The binder, an antibody Fv, covers a mostly helical surface of a four helix bundle protein from Eubacteriales. This surface combines a nonpolar patch, an acidic stretch near the N-terminus and a polar stretch near the C-terminus. All structures and binding effects described here are computed, and none has been measured.

Target sequence: MIGPIVEQSIEFGVDIVEYYKWLVYEKKEFVLSKQILRSGTSIGANVHEGNFAVSRNDFIYRMQIALKEASETEYWLIILAKTGFLPQNFHSLKNKCTSLKKMLISTLNTAKNKN

Starting design: VH: EVQLVQSGPELKKPGASVKVSCKASGYDHTGYGMNWVRQAPGQGLEWMGWINVRSGKPTYADDFKGRFVFSLDTSVSTAYLQISSLKAEDTAVYYCERGSYFDNWGQGTLVTVSS VL: DIQVTQSPSSLSASVGDRVTITCITSTDKFGILNWYQQKPGKVPKLLISGASNLQPGVPSRFSGSGSGTDFTLTISSLQPEDVATYYCLQINFEGYTFGQGTKVEIK

Modelled complex:
């Protein structure tokens, strides 16, 4: 069974693929589009791998990578928006990326021991 | 502003059907699952399941496989819970909840089933 | 099956008392542990996300702690407006699993 956390990360990956297609086919942006495609789809890939983690430390590691990729994706969204590649749905993409970051921070905080 | 607005209270007889609506606004609906939560009078919160709002694929918790159907009308950003063959024990408040930010609940819909 | 066991089921305390509510999960894998407050006739309100992250607008007398399978909600000095039922929720890869709830009353 796939729960809401995994589903949300997959749906964001879909949105990133659609943004990538727009960047390439409509805007002819061929360089930064590859960067955001890699980072944006890697969020869900690492969340998916965390679902099959063999230990708590392996889970934490995968979620940390996912969070890093979410932060990088946010950076590319900002850069692309400021350099003439602002999509109509920019605020939706940004908000979904921020939501994933919050979920990943919450997941990591729940998993980690605090002293 | 994210809002989830549910349909009004329902009074039904045993054997009837009911359809509760949950209209979403203030966000892009396609990246977030919609959860349904039941609370019988004086009882705790029960997760009923959720629906993927891009694909329309529902997932039901074990106790809610059967008479409970989740659906969508994406043209009006609305999720639905349909309950068929109503029983007295279906008397409850039914909440919709957006799964990504942990704090977006509909106001609840009281369904009362009595002779 | 993922289970979340919340204790106590109810408690009664005086204004100013320290109140502790415990939530134990059947698995230490995968999830977000949240705490909700529900006052009679109201929707649940998120108090704490990710075990310990206090939500904006929630009084500082509320705190959350724990990790893995054992989690605690603490009200450092109970106030009359804290009369409510408190729920923990584990958001996991399968869905939501709620604790049974803890009804908090004033003596």
């Amino acid at each position: 069974m796939i729960g809401p956390i995994v589903e949300q990360s997959i749906e964001f990956g879909v949105d990133i693929v659609e943004y990538y297609k727009w960047l390439v086919y409509e805007k002819k942006e061929f360089v930064l589009s590859k960067q955001i495609l890699r980072s944006g789809t890697s969020i869900g890939a690492n969340v998916h791998e965390g679902n099959f983690a063999v230990s708590r430390n392996d889970f934490i590691y995968r979620m940390q990578i996912a969070l890093k990729e979410a932060s990088e994706t946010e950076y590319w969204l900002i850069i692309l928006a400021k350099t003439g590649f602002l999509p109509q749905n920019f605020h939706s993409l940004k908000n979904k990326c921020t939501s994933l970051k919050k979920m990943l921070i919450s997941t990591l905080n729940t998993a980690k021991n605090k002293n | 502003e994210v809002q989830l607005v549910q349909s009004g209270p329902e009074l039904k007889k045993p054997g009837a059907s009911v359809k509760v609506s949950c209209k979403a606004s203030g966000y892009d609906h396609t990246g977030y699952g919609m959860n349904w939560v039941r609370q019988a009078p004086g009882q705790g919160l029960e997760w009923m399941g959720w629906i993927n709002v891009r694909s329309g694929k529902p997932t039901y918790a074990d106790d809610f496989k059967g008479r409970f159907v989740f659906s969508l009308d994406t043209s009006v950003s609305t999720a639905y819970l349909q309950i068929s063959s109503l029983k007295a024990e279906d008397t409850a408040v039914y909440y919709c909840e957006r799964g990504s930010y942990f704090d977006n609940w509909g106001q609840g819909t009281l369904v009362t089933v009595s002779s | 099956d993922i289970q979340v066991t919340q204790s106590p089921s109810s408690l009664s305390a005086s204004v100013g008392d320290r109140v502790t509510i415990t939530c134990i999960t059947s698995t230490d894998k995968f999830g977000i542990l949240n705490w909700y407050q529900q006052k009679p006739g109201k929707v649940p309100k998120l108090l704490i996300s990710g075990a310990s992250n206090l939500q904006p607008g929630v009084p500082s007398r509320f705190s959350g702690s724990g990790s893995g399978t054992d989690f605690t909600l603490t009200i450092s000095s109970l106030q009359p407006e804290d009369v409510a039922t408190y729920y923990c929720l584990q958001i996991n890869f399968e869905g939501y699993t709620f604790g049974q709830g803890t009804k908090v009353e004033i003596k």

H: and L: mark the binder's heavy and light chains, and unprefixed residues belong to the target. Numbering runs sequentially along each chain.

## Variant 1

Problem: What do L:G31N in CDR-L1 and L:G50L and L:S52L in CDR-L2 do?

Solution: The variant ranks far lower than the start, with no reliable pose. Originally, the L:Gly50 backbone hydrogen-bonds to Asn109, and L:Ser52 to Asn109 and Lys114. Leucine lacks serine's hydroxyl, and replacing two glycines may crowd the helix.

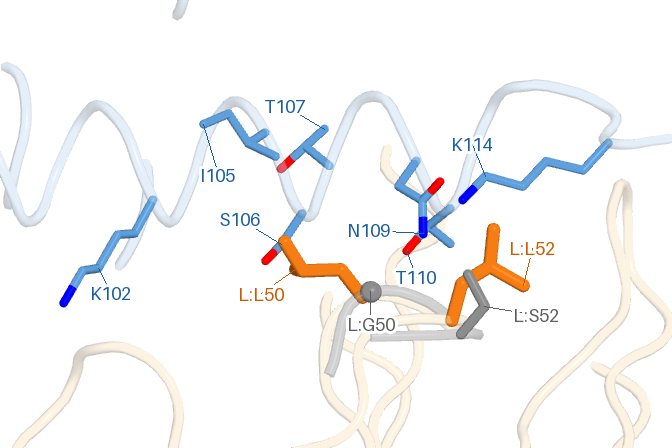
L:G50L and L:S52L are overlaid on the earlier pose near Asn109 and Lys114, with old side chains gray, new ones orange and target residues blue. Each close-up shows one of several predicted models, with close polar atoms joined by dashes; the text counts only contacts that most of the models share.

## Variant 2

Problem: How does CDR-L2 respond to the charged swaps L:G50R and L:A51E?

Solution: The modelled interface deteriorates sharply, leaving the pose uncertain. The original small residues sit beside Asn109 and Thr110. Long, charged side chains may prevent the close approach that L:Gly50's backbone bond needs.

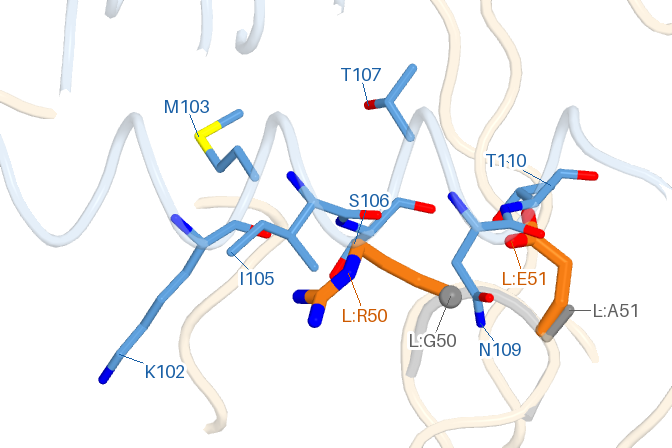
L:G50R and L:A51E are overlaid on the earlier pose near Asn109 and Thr110.

## Variant 3

Problem: What follows from H:Y101D in CDR-H3, with L:K29T and L:E94D?

Solution: This variant ranks much lower and cannot be placed confidently. H:Tyr101 originally rests against Ser99 and bonds to the Asn95 backbone, while L:Lys29 bonds to the Ala53 backbone. Shorter replacements may not reach these partners.

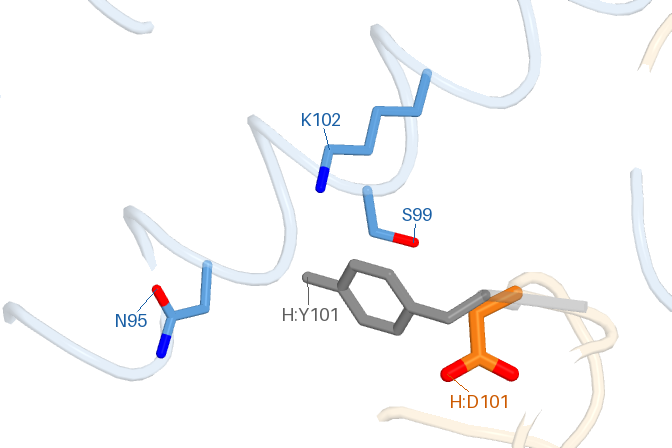
H:Y101D is overlaid on the earlier pose near Asn95 and Ser99.

## Variant 4

Problem: How do H:D28Y in CDR-H1 and H:N52R and H:R54Y in CDR-H2 fare?

Solution: They rank far lower, without a dependable pose. The swaps remove salt bridges from H:Asp28 to Lys96 and from H:Arg54 to Glu11 and Asp15, and replace H:Asn52, which bonds to Glu7 and Glu11. Neutral tyrosines probably match these charges poorly.

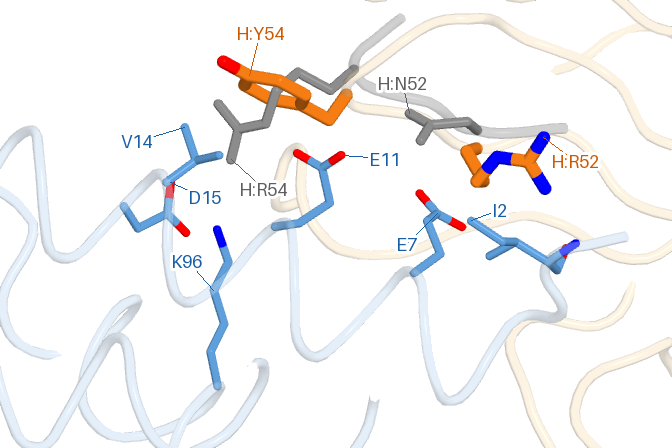
H:R54Y and H:N52R are overlaid on the earlier pose near Glu7, Glu11 and Asp15.

## Variant 5

Problem: What happens with the light-chain loop swaps L:D28Q, L:L33T and L:G50L?

Solution: The modelled interface deteriorates greatly, and no clear pose emerges. L:Leu33 and L:Gly50 originally bond to Thr110 and Asn109 through their backbones. New side chains could disturb those bonds by reshaping the loops.

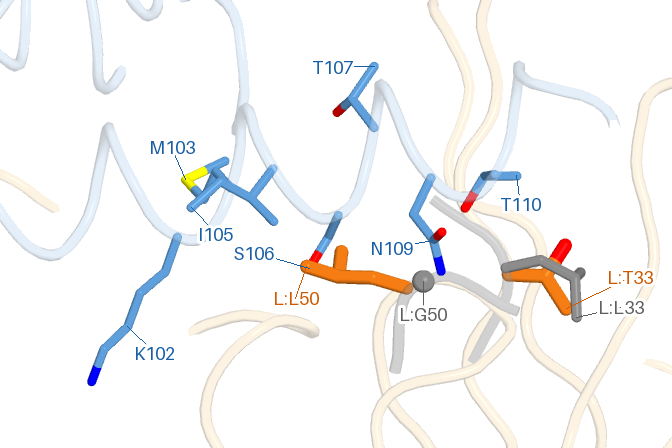
L:G50L and L:L33T are overlaid on the earlier pose near Asn109 and Thr110.

## Variant 6

Problem: Where does L:F30S rank when paired with the framework swap L:S49R?

Solution: It ranks far lower, with its placement unresolved. Serine cannot reproduce the aromatic packing of L:Phe30 against Phe59. Arginine also adds bulk where L:Ser49 only grazes Ser106, so either swap could be responsible.

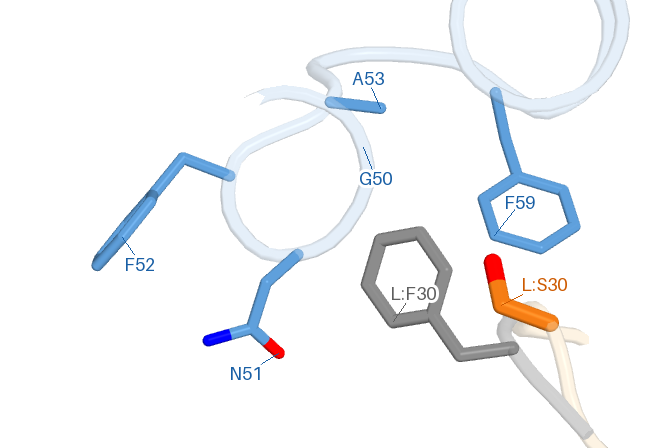
L:F30S is overlaid on the earlier pose near Phe59.

## Variant 7

Problem: What comes of L:L33N with L:I91P and L:F93L in CDR-L3?

Solution: The modelled interface deteriorates severely, leaving no trustworthy pose. At the start, L:Ile91 packs against Ile5, and L:Phe93 against Val6, Gly50 and Asn51. Leucine may cover less surface, while proline may distort the loop.

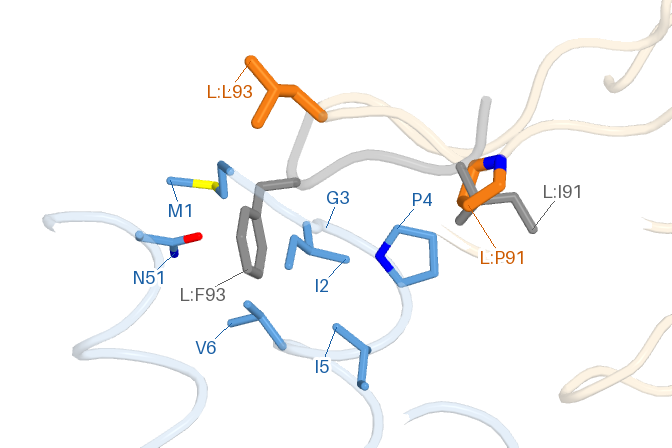
L:F93L and L:I91P appear with Ile5, Val6 and Asn51.

## Variant 8

Problem: What results from smaller side chains in both CDR3 loops, H:Y101A and L:E94S?

Solution: The modelled interface improves, and both swaps carry forward into the best design so far. H:Ala101 gives up tyrosine's contacts with Asn95 and Ser99 and just brushes Ile5. L:Ser94, like the glutamate, only skims the target's N-terminus. Elsewhere, H:Tyr32 gains packing against Ser99 and H:Phe102 against Lys102. Smaller residues may let neighbours settle closer, though neither swap is tested alone.

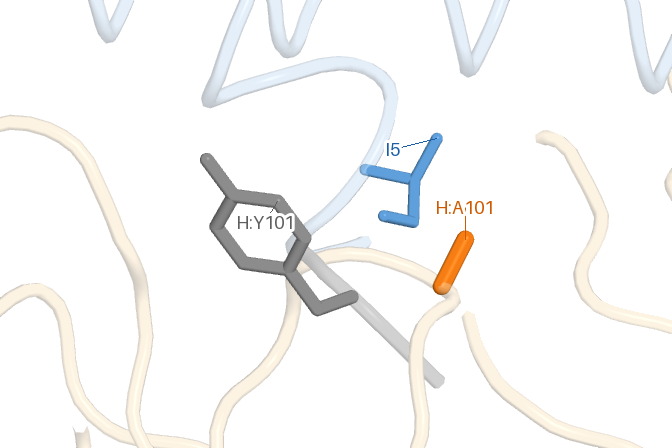
H:Y101A appears near Ile5, with the old binder overlaid on the new pose.

## Variant 9

Problem: How do H:Y32N in CDR-H1 and L:S52T in CDR-L2 compare with the best design so far?

Solution: The pair ranks lower. H:Tyr32 packs against Gln8, Lys96 and Ser99, whereas asparagine keeps only Gln8, adding a hydrogen bond there. L:Thr52 bonds to Asn109 instead of Lys114. H:Asp28 also loses contacts with Ser92 and Lys96, so lost packing may outweigh the gains in this combination.

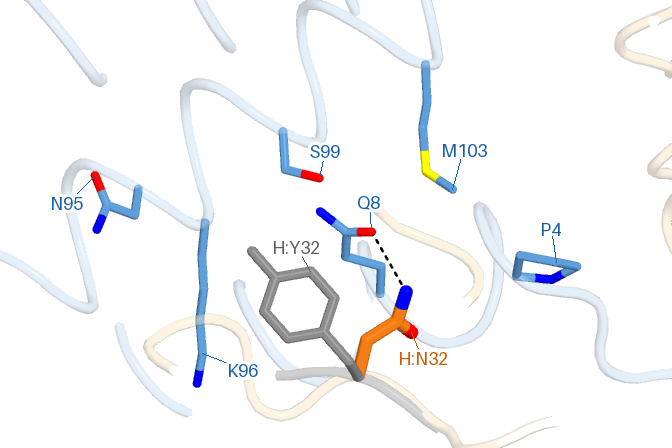
H:Y32N appears with Gln8, Lys96 and Ser99.

## Variant 10

Problem: What if H:A101Y joins H:Y32N and L:S52T?

Solution: This also ranks lower than the best design so far. H:Tyr101 packs against and bonds to Lys102, Met103 and Ser106. However, H:Asn32 hardly reaches Gln8, and Lys96 loses its salt bridge to H:Asp28 and its bond to H:Thr30. The new tyrosine contacts apparently do not compensate.

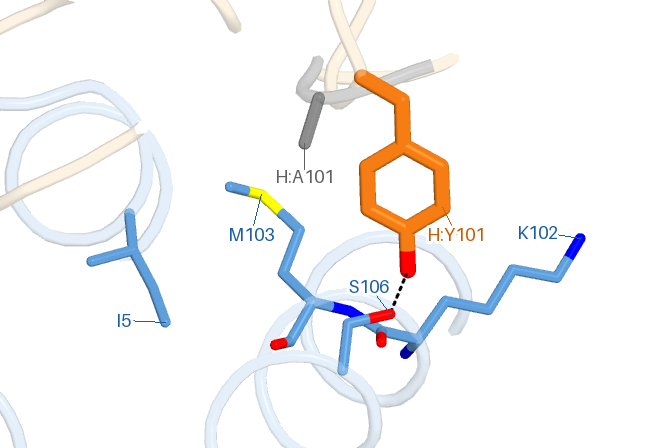
H:A101Y appears with Lys102, Met103 and Ser106.

## Variant 11

Problem: What is the effect of H:Y32M, L:G31S and L:F93H?

Solution: The modelled interface deteriorates markedly, and the pose shifts. L:Phe93 packs against Ile2, Val6, His48 and Asn51 and shares a backbone bond with Gly3, but the more polar histidine packs only against Met1. H:Met32 loses tyrosine's packing, and L:Ser31 loses glycine's bond to Thr107. Several anchors seem to loosen together.

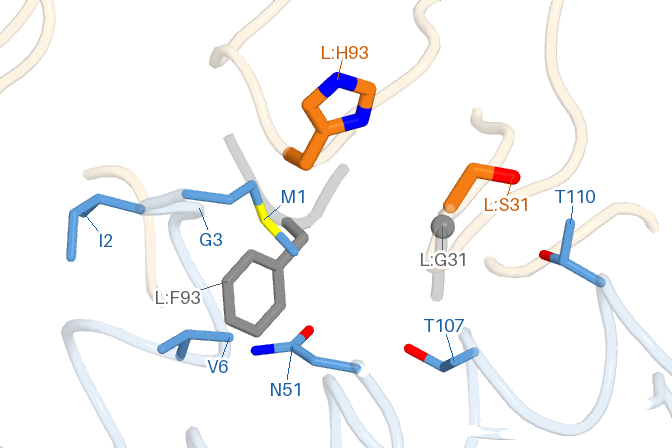
L:F93H and L:G31S appear with Met1, Val6, Asn51 and Thr107.

## Variant 12

Problem: How does H:G31Y in CDR-H1 combine with L:F93T?

Solution: The result ranks far lower. L:Thr93 only grazes Met1 and Ile2, losing phenylalanine's broad packing and backbone bond. H:Tyr31 offers just a glancing contact with Lys96. This again suggests that the L:Phe93 ring matters.

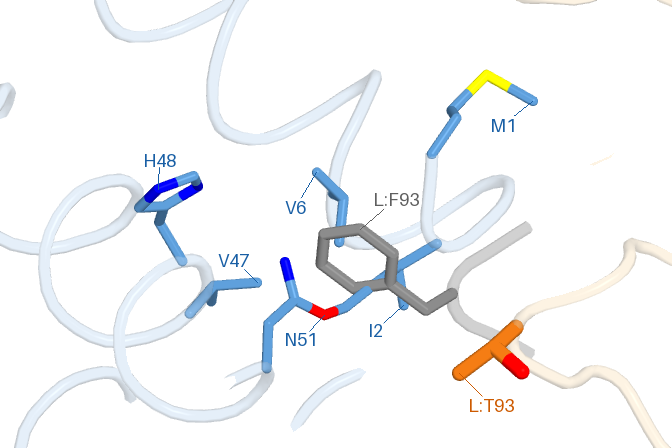
L:F93T appears with Ile2, Val6, His48 and Asn51.

## Variant 13

Problem: What do H:T59Q in CDR-H2, L:G31S and L:Y96I do together?

Solution: The modelled interface deteriorates. H:Gln59 keeps Met1 packing and adds a bond to the Ile2 backbone, while L:Ser31 retains the Thr107 bond. L:Ile96 loses a faint Pro4 contact, and H:Phe102 leaves Lys102. These mixed changes do not clearly explain the result.

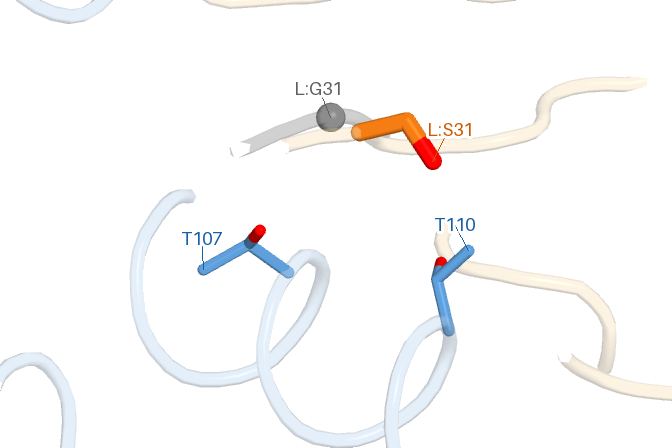
L:G31S appears with Thr107 and Thr110.

## Variant 14

Problem: How do the acidic swaps H:N52E and H:R54D fare alongside L:G31S?

Solution: They rank much lower, with no convincing pose. H:Asn52 and H:Arg54 normally engage Glu7, Glu11 and Asp15. Two carboxylates facing this acidic stretch probably turn attraction into repulsion.

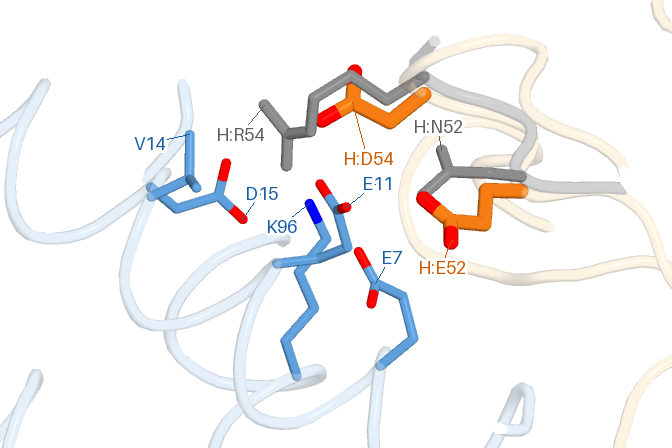
H:R54D and H:N52E are overlaid on the earlier pose near Glu7, Glu11 and Asp15.

## Variant 15

Problem: What follows from H:Y32F, H:N35Y and L:F30H in the CDR1 loops?

Solution: The modelled interface deteriorates steeply, and the pose becomes unreliable. In the best design so far, L:Phe30 nestles among Ile5, Val6, Val47, Phe59, Met63 and Met103. Histidine probably suits this nonpolar patch poorly, and H:Tyr35 may add crowding near Pro4.

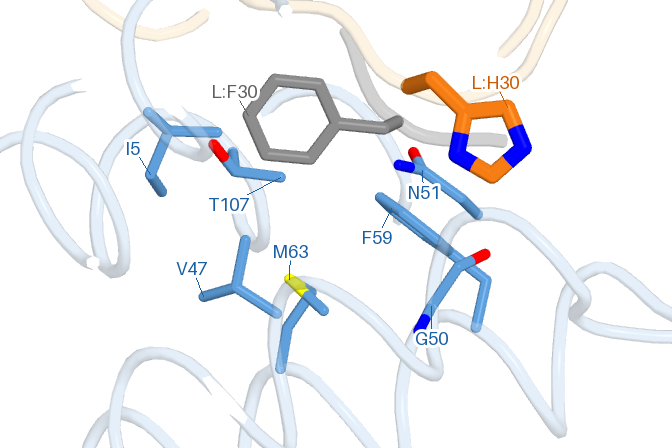
L:F30H appears with Ile5, Val47, Phe59 and Met63.

## Variant 16

Problem: What if H:Y32N and H:A101Y come with H:G33A in CDR-H1?

Solution: The variant ranks higher and becomes the best design so far. The H:Ala33 methyl packs against Pro4, which glycine scarcely reaches. H:Asn32 bonds to Glu11, and H:Tyr101 packs against Ile5 and Met103 while bonding to the latter's backbone. These gains appear to outweigh H:Asp28's lost contacts with Ser92 and Lys96. Variant 10 both lacks H:G33A and carries L:S52T, so alanine cannot take sole credit.

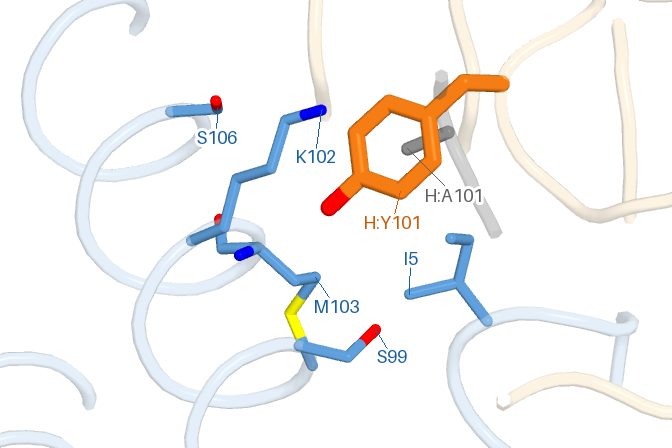
H:A101Y appears with Ile5 and Met103.

## Variant 17

Problem: How does CDR-L1 respond to L:K29T and L:G31S?

Solution: The modelled interface deteriorates. L:Lys29 bonds to the Ala53 backbone and lies against Ala53, Ser55 and Phe59. Threonine, probably too short, merely brushes Phe59, and L:Ser31 loses the backbone bond to Thr107.

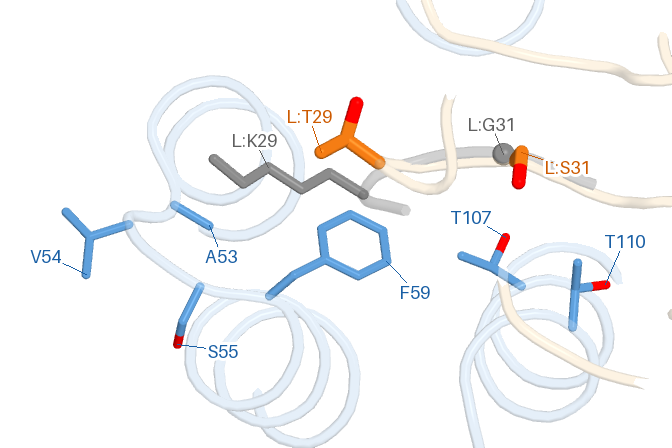
L:K29T and L:G31S appear with Ala53, Phe59 and Thr107.

## Variant 18

Problem: Where do H:R54F and L:S94P leave the design?

Solution: It ranks far lower and has no dependable pose. Phenylalanine cannot keep H:Arg54's salt bridge to Asp15, although it removes a like charge near Lys96. Proline may also constrain CDR-L3 where L:Ser94 meets Met1.

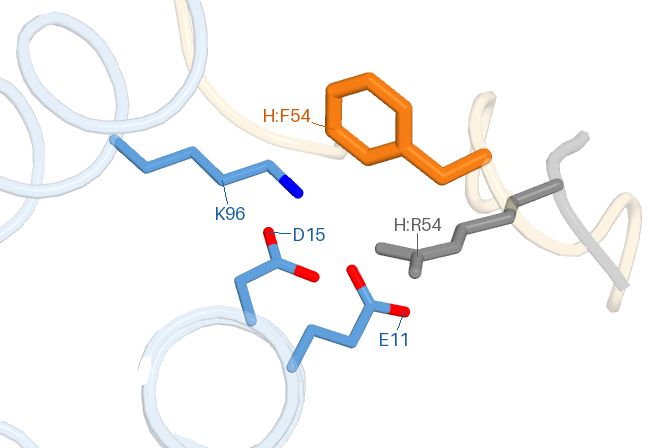
H:R54F is overlaid on the earlier pose near Glu11, Asp15 and Lys96.

## What this target wants

Variant 16 is the best design overall, ranking far higher than the start with a confidently predicted interface. Its net swaps are H:Y32N, H:G33A and L:E94S, since H:Tyr101 is restored.

Final design: VH: EVQLVQSGPELKKPGASVKVSCKASGYDHTGNAMNWVRQAPGQGLEWMGWINVRSGKPTYADDFKGRFVFSLDTSVSTAYLQISSLKAEDTAVYYCERGSYFDNWGQGTLVTVSS VL: DIQVTQSPSSLSASVGDRVTITCITSTDKFGILNWYQQKPGKVPKLLISGASNLQPGVPSRFSGSGSGTDFTLTISSLQPEDVATYYCLQINFSGYTFGQGTKVEIK

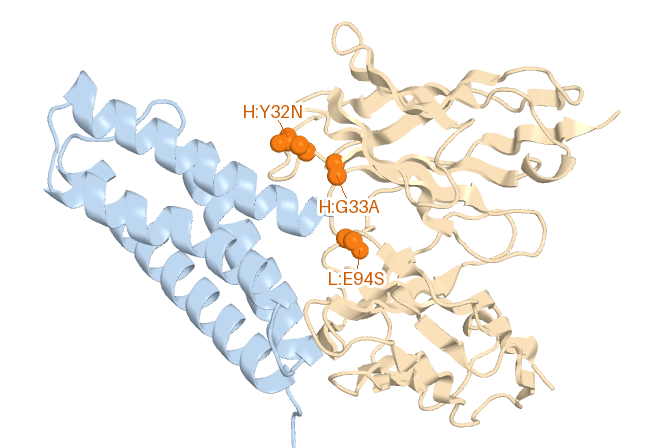
The final complex shows the target in pale blue and the binder in pale orange, with side chains that differ from the start as orange spheres.

The predictions favor aromatic packing across the nonpolar surface: L:Phe30 against Ile5, Phe59 and Met63, L:Phe93 against Ile2 and Val6, and L:Ile32 adding aliphatic contact with Met103. H:Tyr101 depends on context, and fits best together with small, nonpolar H:Ala33 and polar H:Asn32.

Along the acidic stretch they favor hydrogen-bond donors and positive charge, with H:Asn32 and H:Asn52 at Glu11 and H:Arg54 at Asp15. They also favor long L:Lys29 reaching Ala53, and backbone bonds from L:Gly31, L:Leu33 and L:Gly50 to the C-terminal helix.

They disfavor acids facing the acidic stretch, larger residues at those two glycines, and smaller or more polar replacements for the two phenylalanines. Because every variant combines swaps, each single-position preference remains an inference.